The target was a bacterial transcriptional regulator of the XRE family, and the sequence used may represent a single domain of it.

Target sequence: MAWDLRGALLKKEERETARLMDFEFRLRARTMRVLAARLNIPSETLVPRIAEGTDDRILRALAREREEDLAALGTILGEATSEAREQLVKELGDPAPYRLA

The site was largely helical, with a stretch of hydrophobic side chains bordered by arginines and acidic residues. It was approached with an 82-residue helical minibinder.

Starting design: DEEEAFFYFGGFIYEEIRESIKSEEGKKKALIALLRAYREFEENRNGGKSIKEILEDFIEEFRDYPPEEALELAKKIIENIA

The two are predicted to dock like this:
């Protein structure tokens, strides 16, 4: 059943899922901003790479454009993810009680 | 992976809209709308609405909330979805 804005009240389990999903969505956005900062490029330049559809395609587009090793960019992305997660945990608290494996 | 693509596109758009909204009530509504968009994505994995169409519907709900520049960036992101 689809939710809408007029029915803003959520069940308890839906609120817990909402907190986890908020964290996971914001983690991706924050990761790309940290990645852009590490690559010394504006974060908006990542938009066309997202359009290529997957994280692998993002990395391949960046590697081709920057003439850099794909594995090195993968490492930088992993480091950016860890940094973004640390930032968000400090800001929002650890979502671990609500995480689904 | 289509789910990972949805999370990246949705995440960028959501954060742009969310950060442009000043009220906590508005931010909460943005999250609820994002969760509805994600549910639609899951329901349409095997056909129906595309990620582009789902995210277009998402940002339309906030046409009167964020500053125009935030909505224009969100529309630009959506235009890059295949």

All structures and binding effects described here were predicted by computation, and none is an experimental finding.

In the starting model, the binder's first helix laid Phe6, Phe7, Tyr8, Phe9 and Phe12 across a target surface that included Met21, Phe25, Met32 and Ile50. Glutamates on that helix formed salt bridges with target Arg26, Arg28 and Arg33. The binder's second helix covered the area around target Ala18 and Met21, and its fourth reached target Val47. This design was the first baseline.

The first variant combined F7M and A82P, and the binder ended up with better predicted binding. Binder Phe7 had rested against target Met21, Phe25 and Arg28, whereas Met7 kept the latter two and met Glu24 in place of Met21. At the binder's C-terminus, Ala82 had made no lasting contact, but Pro82 settled against target Ala51. Binder Phe12 meanwhile lost touch with target Met32. A flexible methionine may have fitted better than a rigid ring, or proline may have supplied a useful nonpolar contact at the edge. Both changes entered the baseline.

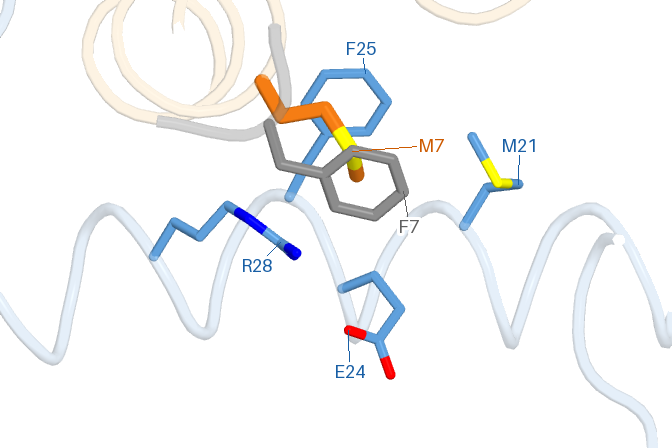
F7M beside target Met21, Glu24, Phe25 and Arg28, with the old side chain in gray, the new one in orange and the target's residues in blue. In every panel, a dashed line is a polar contact in that particular model; the text follows the consensus of the predictions, so the two can differ.

In silico, D1S with G11W sharply lowered affinity for the target. Binder Asp1 had shared a backbone hydrogen bond with target Gly53, while binder Gly11 had only grazed target Phe25 and Ala29. The variant could not be placed reliably, so its new contacts were unknown. Serine can make the same backbone bond, which makes tryptophan the more natural suspect: it probably needed room that the closely opposed helices did not offer. Neither change was kept.

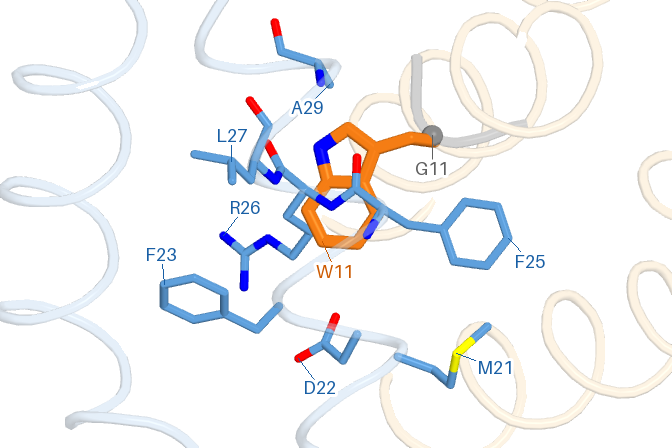
G11W laid onto the baseline pose, among target residues including Asp22, Phe25, Arg26 and Ala29.

Y14V, E19K and L31D, when placed in the baseline, shifted predicted binding very unfavorably. Binder Tyr14 had hydrogen-bonded to target Asp22, binder Glu19 had paired with target Arg26, and binder Leu31 had lain against target Ala18 and Asp22. No trustworthy pose emerged, but each change carried a plausible cost. Valine lacks the hydroxyl, lysine brings positive charge toward an arginine, and aspartate puts one acid next to another. The set was dropped.

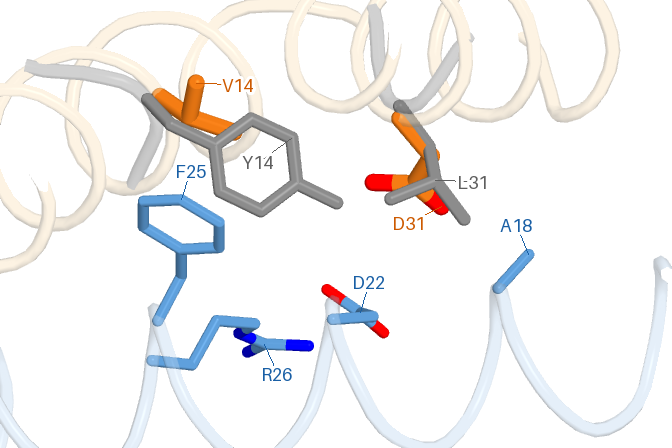
L31D and Y14V overlaid on the baseline pose, with target Ala18, Asp22, Phe25 and Arg26.

As for M7L with Y38H, the binder came out far worse in predicted binding and the baseline stood. Binder Met7 had lain along target Glu24, Phe25 and Arg28, and Tyr38, on the binder's second helix, had covered target Met21 and Phe25. The new arrangement was too uncertain to read. Branched leucine may have fitted poorly where methionine could extend, and the smaller, more polar histidine may have covered the hydrophobic patch less well.

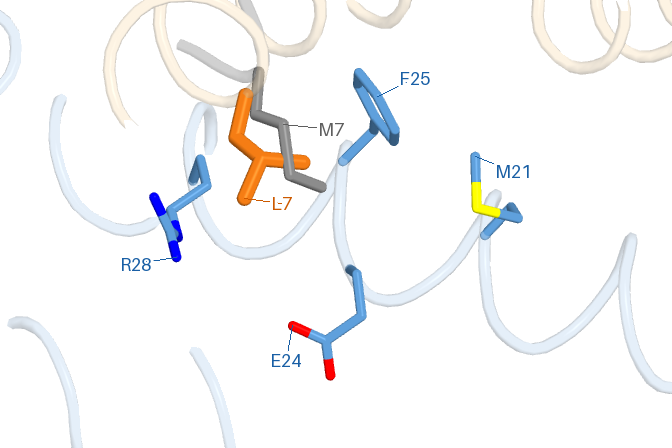
M7L with target Met21, Glu24, Phe25 and Arg28.

The pair F12L and L31K was computed to reduce affinity greatly. In the baseline, binder Phe12 touched target Ser43 and Val47, and binder Leu31 sat against target Ala18 and Asp22. Lysine might in principle have paired with that aspartate, but no dependable complex was obtained. Shorter reach at position 12 or the cost of partly burying a charge at position 31 could explain the loss. Both were discarded.

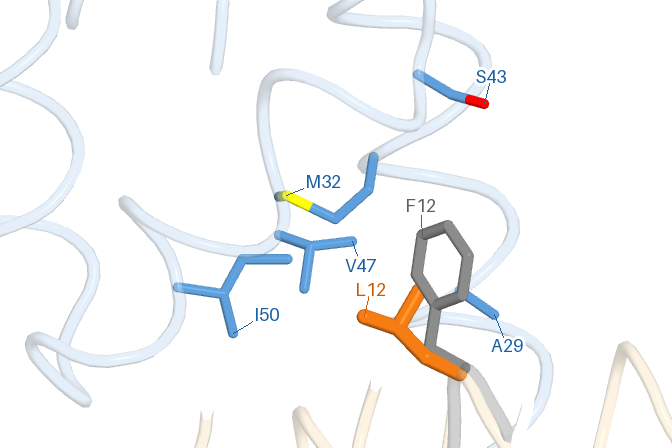
F12L with target Ala29, Met32, Ser43, Val47 and Ile50.

Introducing Y8I, Y14F and R18Y moved modelled binding strongly for the worse. Binder Tyr8 had nestled among target Arg28, Met32 and Ile50 while hydrogen-bonding to Asp55. Binder Tyr14 had bonded to target Asp22, and binder Arg18 had leaned on target Arg26 despite their like charges. The variant had no well-defined pose. Losing both tyrosine hydroxyls and the ring at position 8 plausibly outweighed any relief of repulsion at position 18, and the baseline was retained.

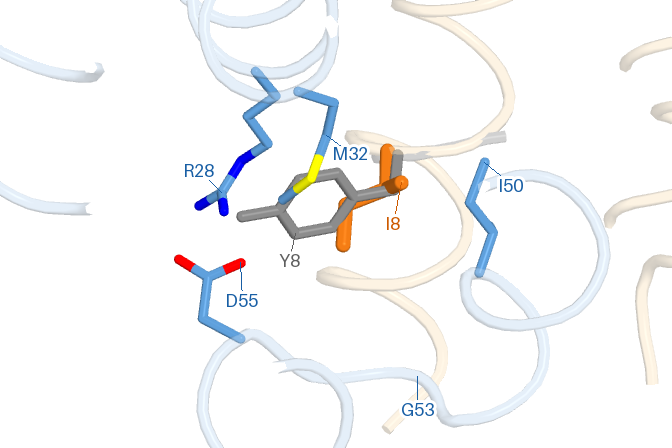
Y8I with target Arg28, Met32, Ile50, Gly53 and Asp55.

With D1S and M7A, the binder was predicted to bind far more weakly, and neither change was adopted. No reliable contacts could be assigned, but alanine is too short to reproduce the reach of binder Met7 across target Glu24, Phe25 and Arg28. That was a likely cause. However, D1S, at the residue whose backbone had bonded to target Gly53, had now appeared in two heavy losses and could not be cleared.

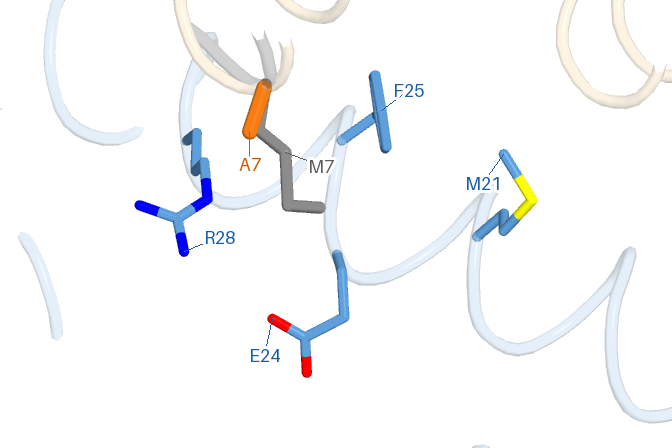
M7A with target Met21, Glu24, Phe25 and Arg28.

In silico, M7Q, R18L and R39M together caused a large fall in affinity and were set aside. Binder Arg18 had adjoined target Arg26, and binder Arg39 had only brushed target Trp3. Their replacements could not be located with confidence. Glutamine is about as long as methionine, so if position 7 was responsible, the likely problem was a polar amide against the ring of target Phe25.

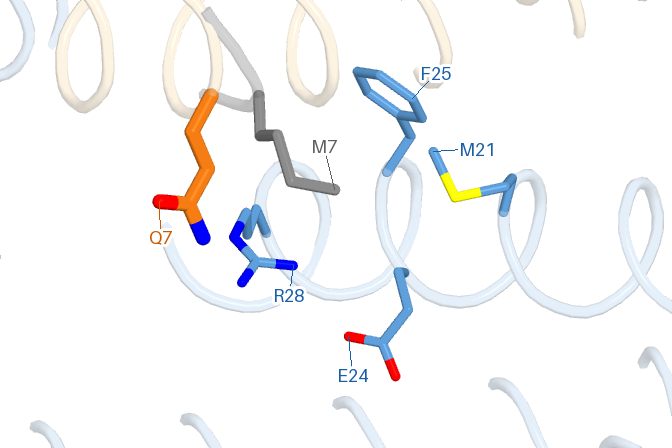
M7Q laid onto the baseline pose, with target Met21, Glu24, Phe25 and Arg28.

F12Y, L35A and N80D, added to the baseline, gave a strongly unfavorable shift in predicted binding. Binder Phe12 and Asn80 had both contacted target Val47, and binder Leu35 had met target Trp3, Ala18 and Met21. Without a credible pose, the cause could only be inferred. The changes brought a hydroxyl and a charge toward a nonpolar valine while removing hydrophobic bulk from the second helix. None was carried forward.

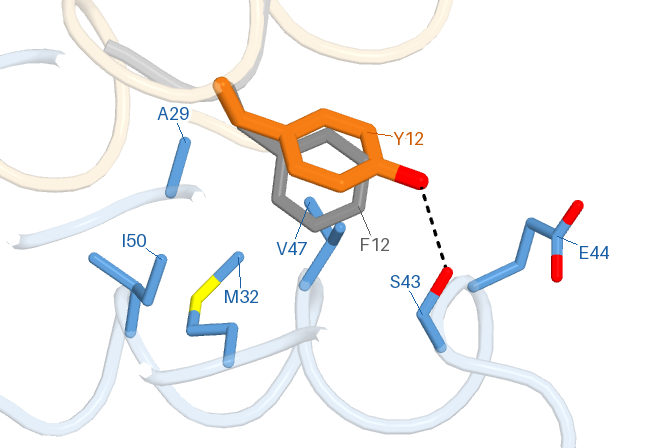
F12Y with target Ala29, Met32, Ser43, Glu44, Val47 and Ile50.

As for A5K, R39K and D64N, the binder ended up binding better in the model. Binder Ala5 had scarcely reached target Gly53, whereas Lys5 lay against both Ala51 and Gly53. Binder Lys39 gave up the faint contact with target Trp3, and loop position 64 had no steady contact before or after. Elsewhere, binder Phe12 gained target Met32 and Arg33, and binder Ile32 gained target Trp3. The longer side chain at position 5 offered the most direct explanation, although it was not tested alone. All three changes joined the baseline.

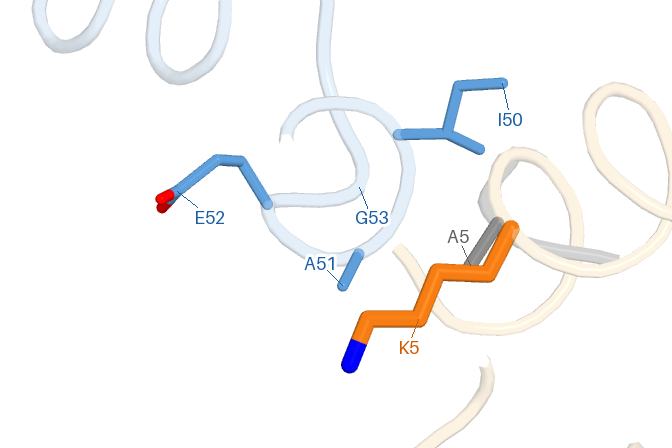
A5K with target Ile50, Ala51, Glu52 and Gly53.

F9I with F12M was predicted to raise affinity. Binder Phe9 had contacted target Ile50 and Ala51, while Ile9 sat on Val47 and Ile50. Binder Phe12 had contacted target Met32, Arg33 and Ile50, while Met12 extended among Ala29, Met32, Ser43 and Val47. Binder Lys5 also gained a hydrogen bond to the backbone of target Ala51, and binder Glu19 replaced Glu15 in a salt bridge to target Arg33. Some packing against target Met21 and Asp22 was lost. The aliphatic pair may have followed this uneven surface more closely than two flat rings had, and the variant became the baseline.

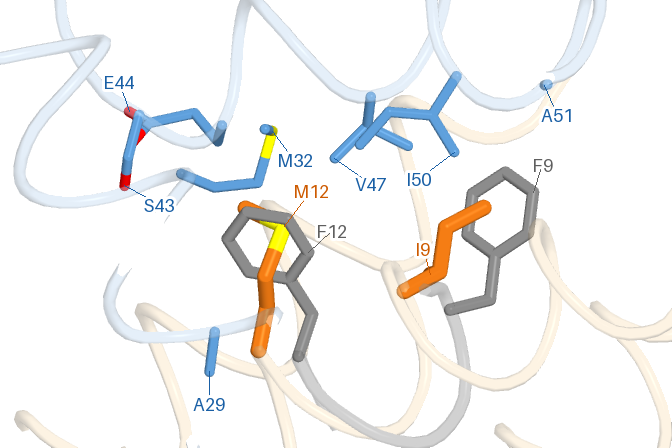
F12M and F9I among target residues including Ala29, Met32, Ser43, Val47 and Ile50.

L34A and L35F, when placed in that baseline, shifted computed binding unfavorably. Binder Leu34 had touched target Phe25, and Ala34 touched both Met21 and Phe25. Binder Phe35 kept the leucine's contacts with target Ala18 and Met21 and added Leu10, Glu14 and Thr17. Among other rearrangements, binder Ile9 lost target Val47 and binder Tyr38 lost target Phe25. The wider footprint may therefore have come at the expense of fit in the center, and the pair was not kept.

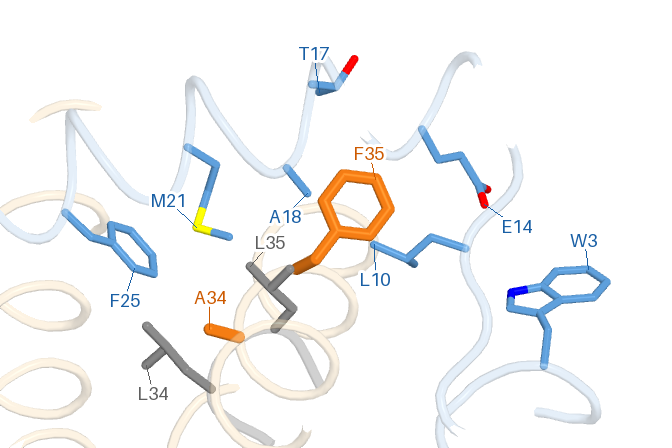
L35F and L34A among target residues including Leu10, Glu14, Thr17, Ala18, Met21 and Phe25.

With Y65K and N80F, the binder was expected to bind about as well as before. Loop position 65 made no steady target contact in either form. On the binder's fourth helix, Asn80 had touched target Val47 and Pro48, and Phe80 added Glu44 and Thr45. Binder Lys76 also formed a salt bridge with target Glu44. These additions brought no clear benefit, perhaps because they lay at the rim of the site, and the baseline stayed as it was.

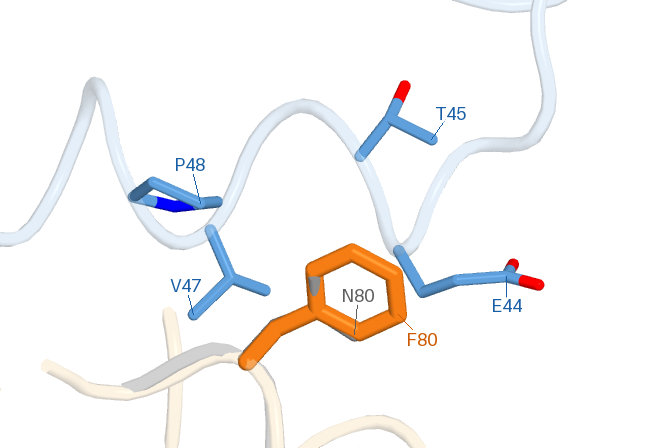
N80F with target Glu44, Thr45, Val47 and Pro48.

In silico, E3P with K39R did not appreciably alter affinity. Neither binder position held a steady target contact before or after, and proline was probably tolerated because it fell at the very start of the first helix. Since K39R restored the original arginine, the result also suggested that R39K had contributed little to the earlier gain. The baseline kept Glu3 and Lys39.

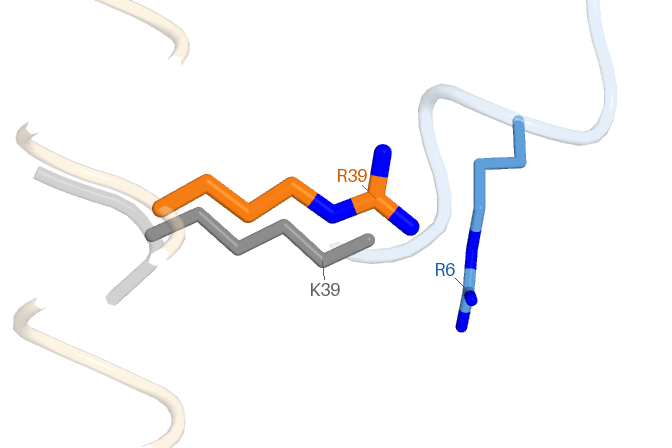
K39R with target Arg6.

Placing E15R and R18K in the baseline pushed predicted binding steeply downward. Binder Glu15 had lain against target Ala29 and formed salt bridges with Arg26 and Arg30, while binder Arg18 had already put positive charge near Arg26. The variant yielded no convincing pose. R18K preserved charge, so the likelier cause was the reversal at position 15, which would turn attraction into repulsion. Both changes were rejected.

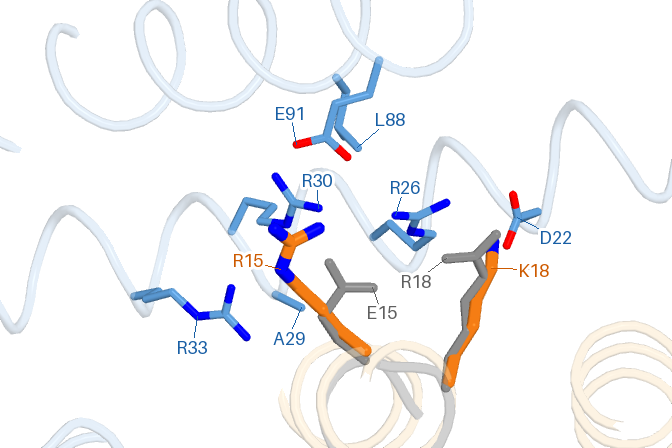
E15R and R18K overlaid on the baseline pose, with target residues including Asp22, Arg26, Ala29, Arg30 and Arg33.

As for R18L, I59V and N80F, modelled binding ended up about level with the baseline, which was retained. Binder Leu18 removed the like-charge pairing with target Arg26 but hardly reached that residue, and binder position 59 stayed out of steady contact. Binder Phe80 again added target Glu44 and Thr45, and binder Lys76 paired with Glu44. Binder Glu15 exchanged target Arg26 for Arg33, while binder Tyr8 lost its hydrogen bond to target Asp55. Gains and losses may have cancelled.

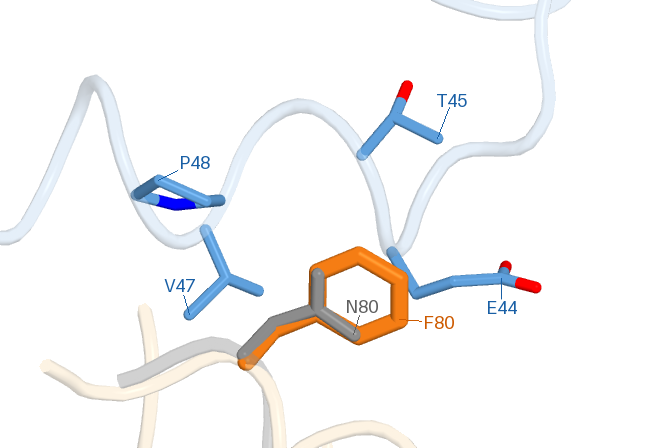
N80F beside target Glu44, Thr45, Val47 and Pro48.

R18L and N80F without I59V were computed to leave affinity essentially unchanged. Here binder Leu18 did rest on target Arg26, binder Phe80 made the same wider contacts, and binder Glu15 again switched from target Arg26 to Arg33. The comparison suggested that I59V mattered little. It also made R18L a less likely cause of the earlier loss alongside M7Q and R39M, although the baseline had differed then. The pair was not adopted.

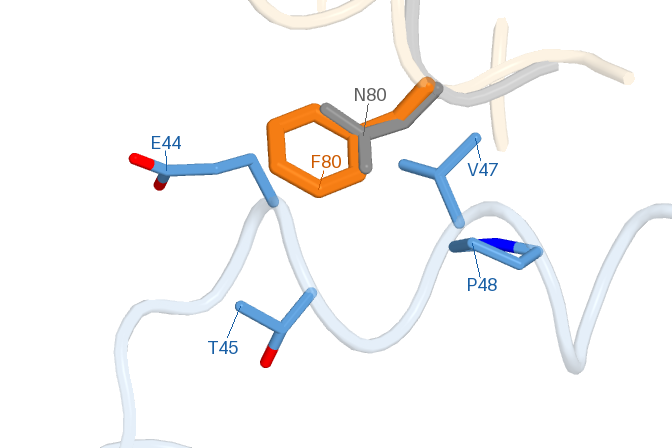
N80F shown with target Glu44, Thr45, Val47 and Pro48.

K28R and L35K, when placed in the baseline, left predicted binding about where it was. Binder position 28 had no steady contact either way. Binder Leu35 had touched target Ala18 and Met21, and Lys35 retained only Met21, presumably through its hydrocarbon stem. Binder Leu34 gained target Met21, and binder Arg18 and Lys76 formed salt bridges with target Asp22 and Glu44 respectively, which may have compensated. Neither change was taken up.

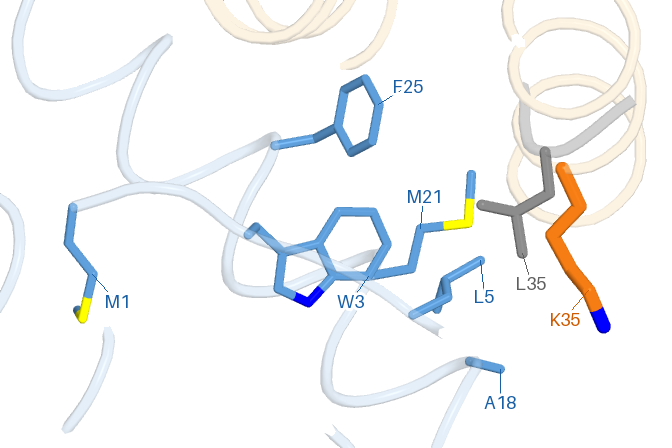
L35K among target residues including Trp3, Leu5, Ala18, Met21 and Phe25.

The best design overall was therefore the baseline established by F9I and F12M. It carried A5K, F7M, F9I, F12M, R39K, D64N and A82P, had a confidently modelled interface, and was predicted to bind far better than the starting design.

Final design: DEEEKFMYIGGMIYEEIRESIKSEEGKKKALIALLRAYKEFEENRNGGKSIKEILEDFIEEFRNYPPEEALELAKKIIENIP

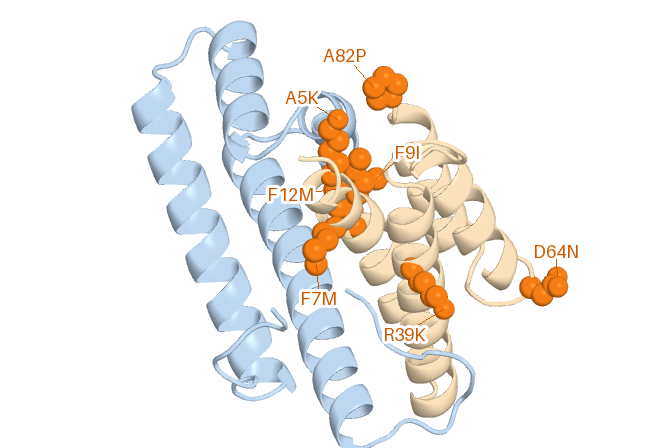
The whole final complex, with the target in pale blue, the binder in pale orange and the side chains that differ from the start as orange spheres.

For this target, the predictions favored a first helix with a closely fitted hydrophobic face. Binder Phe6 and Met7 covered target Phe25, while binder Ile9 and Met12 covered the area around target Met32, Val47 and Ile50. Methionine at 7 and 12 appeared in improved designs, whereas every variant with leucine, alanine or glutamine at 7, or leucine or tyrosine at 12, fared much worse. Those changes always came with others, so the individual preferences remain inferences. With the same caution, the results supported keeping binder position 11 small and retaining Tyr8 and Tyr14 for their hydrogen bonds to target Asp55 and Asp22.

Around that face, the favored design set binder Glu4, Glu15, Glu16 and Glu19 against the target's arginines and placed binder Lys5 and Pro82 by target Ala51. Its second-helix residues Leu31, Leu34, Leu35 and Tyr38 covered target Ala18, Met21 and Phe25. Binder position 35 also accepted lysine, though variants with alanine or phenylalanine there lost ground. Leucine at 18, phenylalanine at 80 and the changes tried at 3, 28, 59 and 65 were tolerated without predicted gain. The predictions argued against positive charge at binder positions 15 and 19, either charge at 31, bulk at 11, and widening the rim of the interface at the cost of its central packing.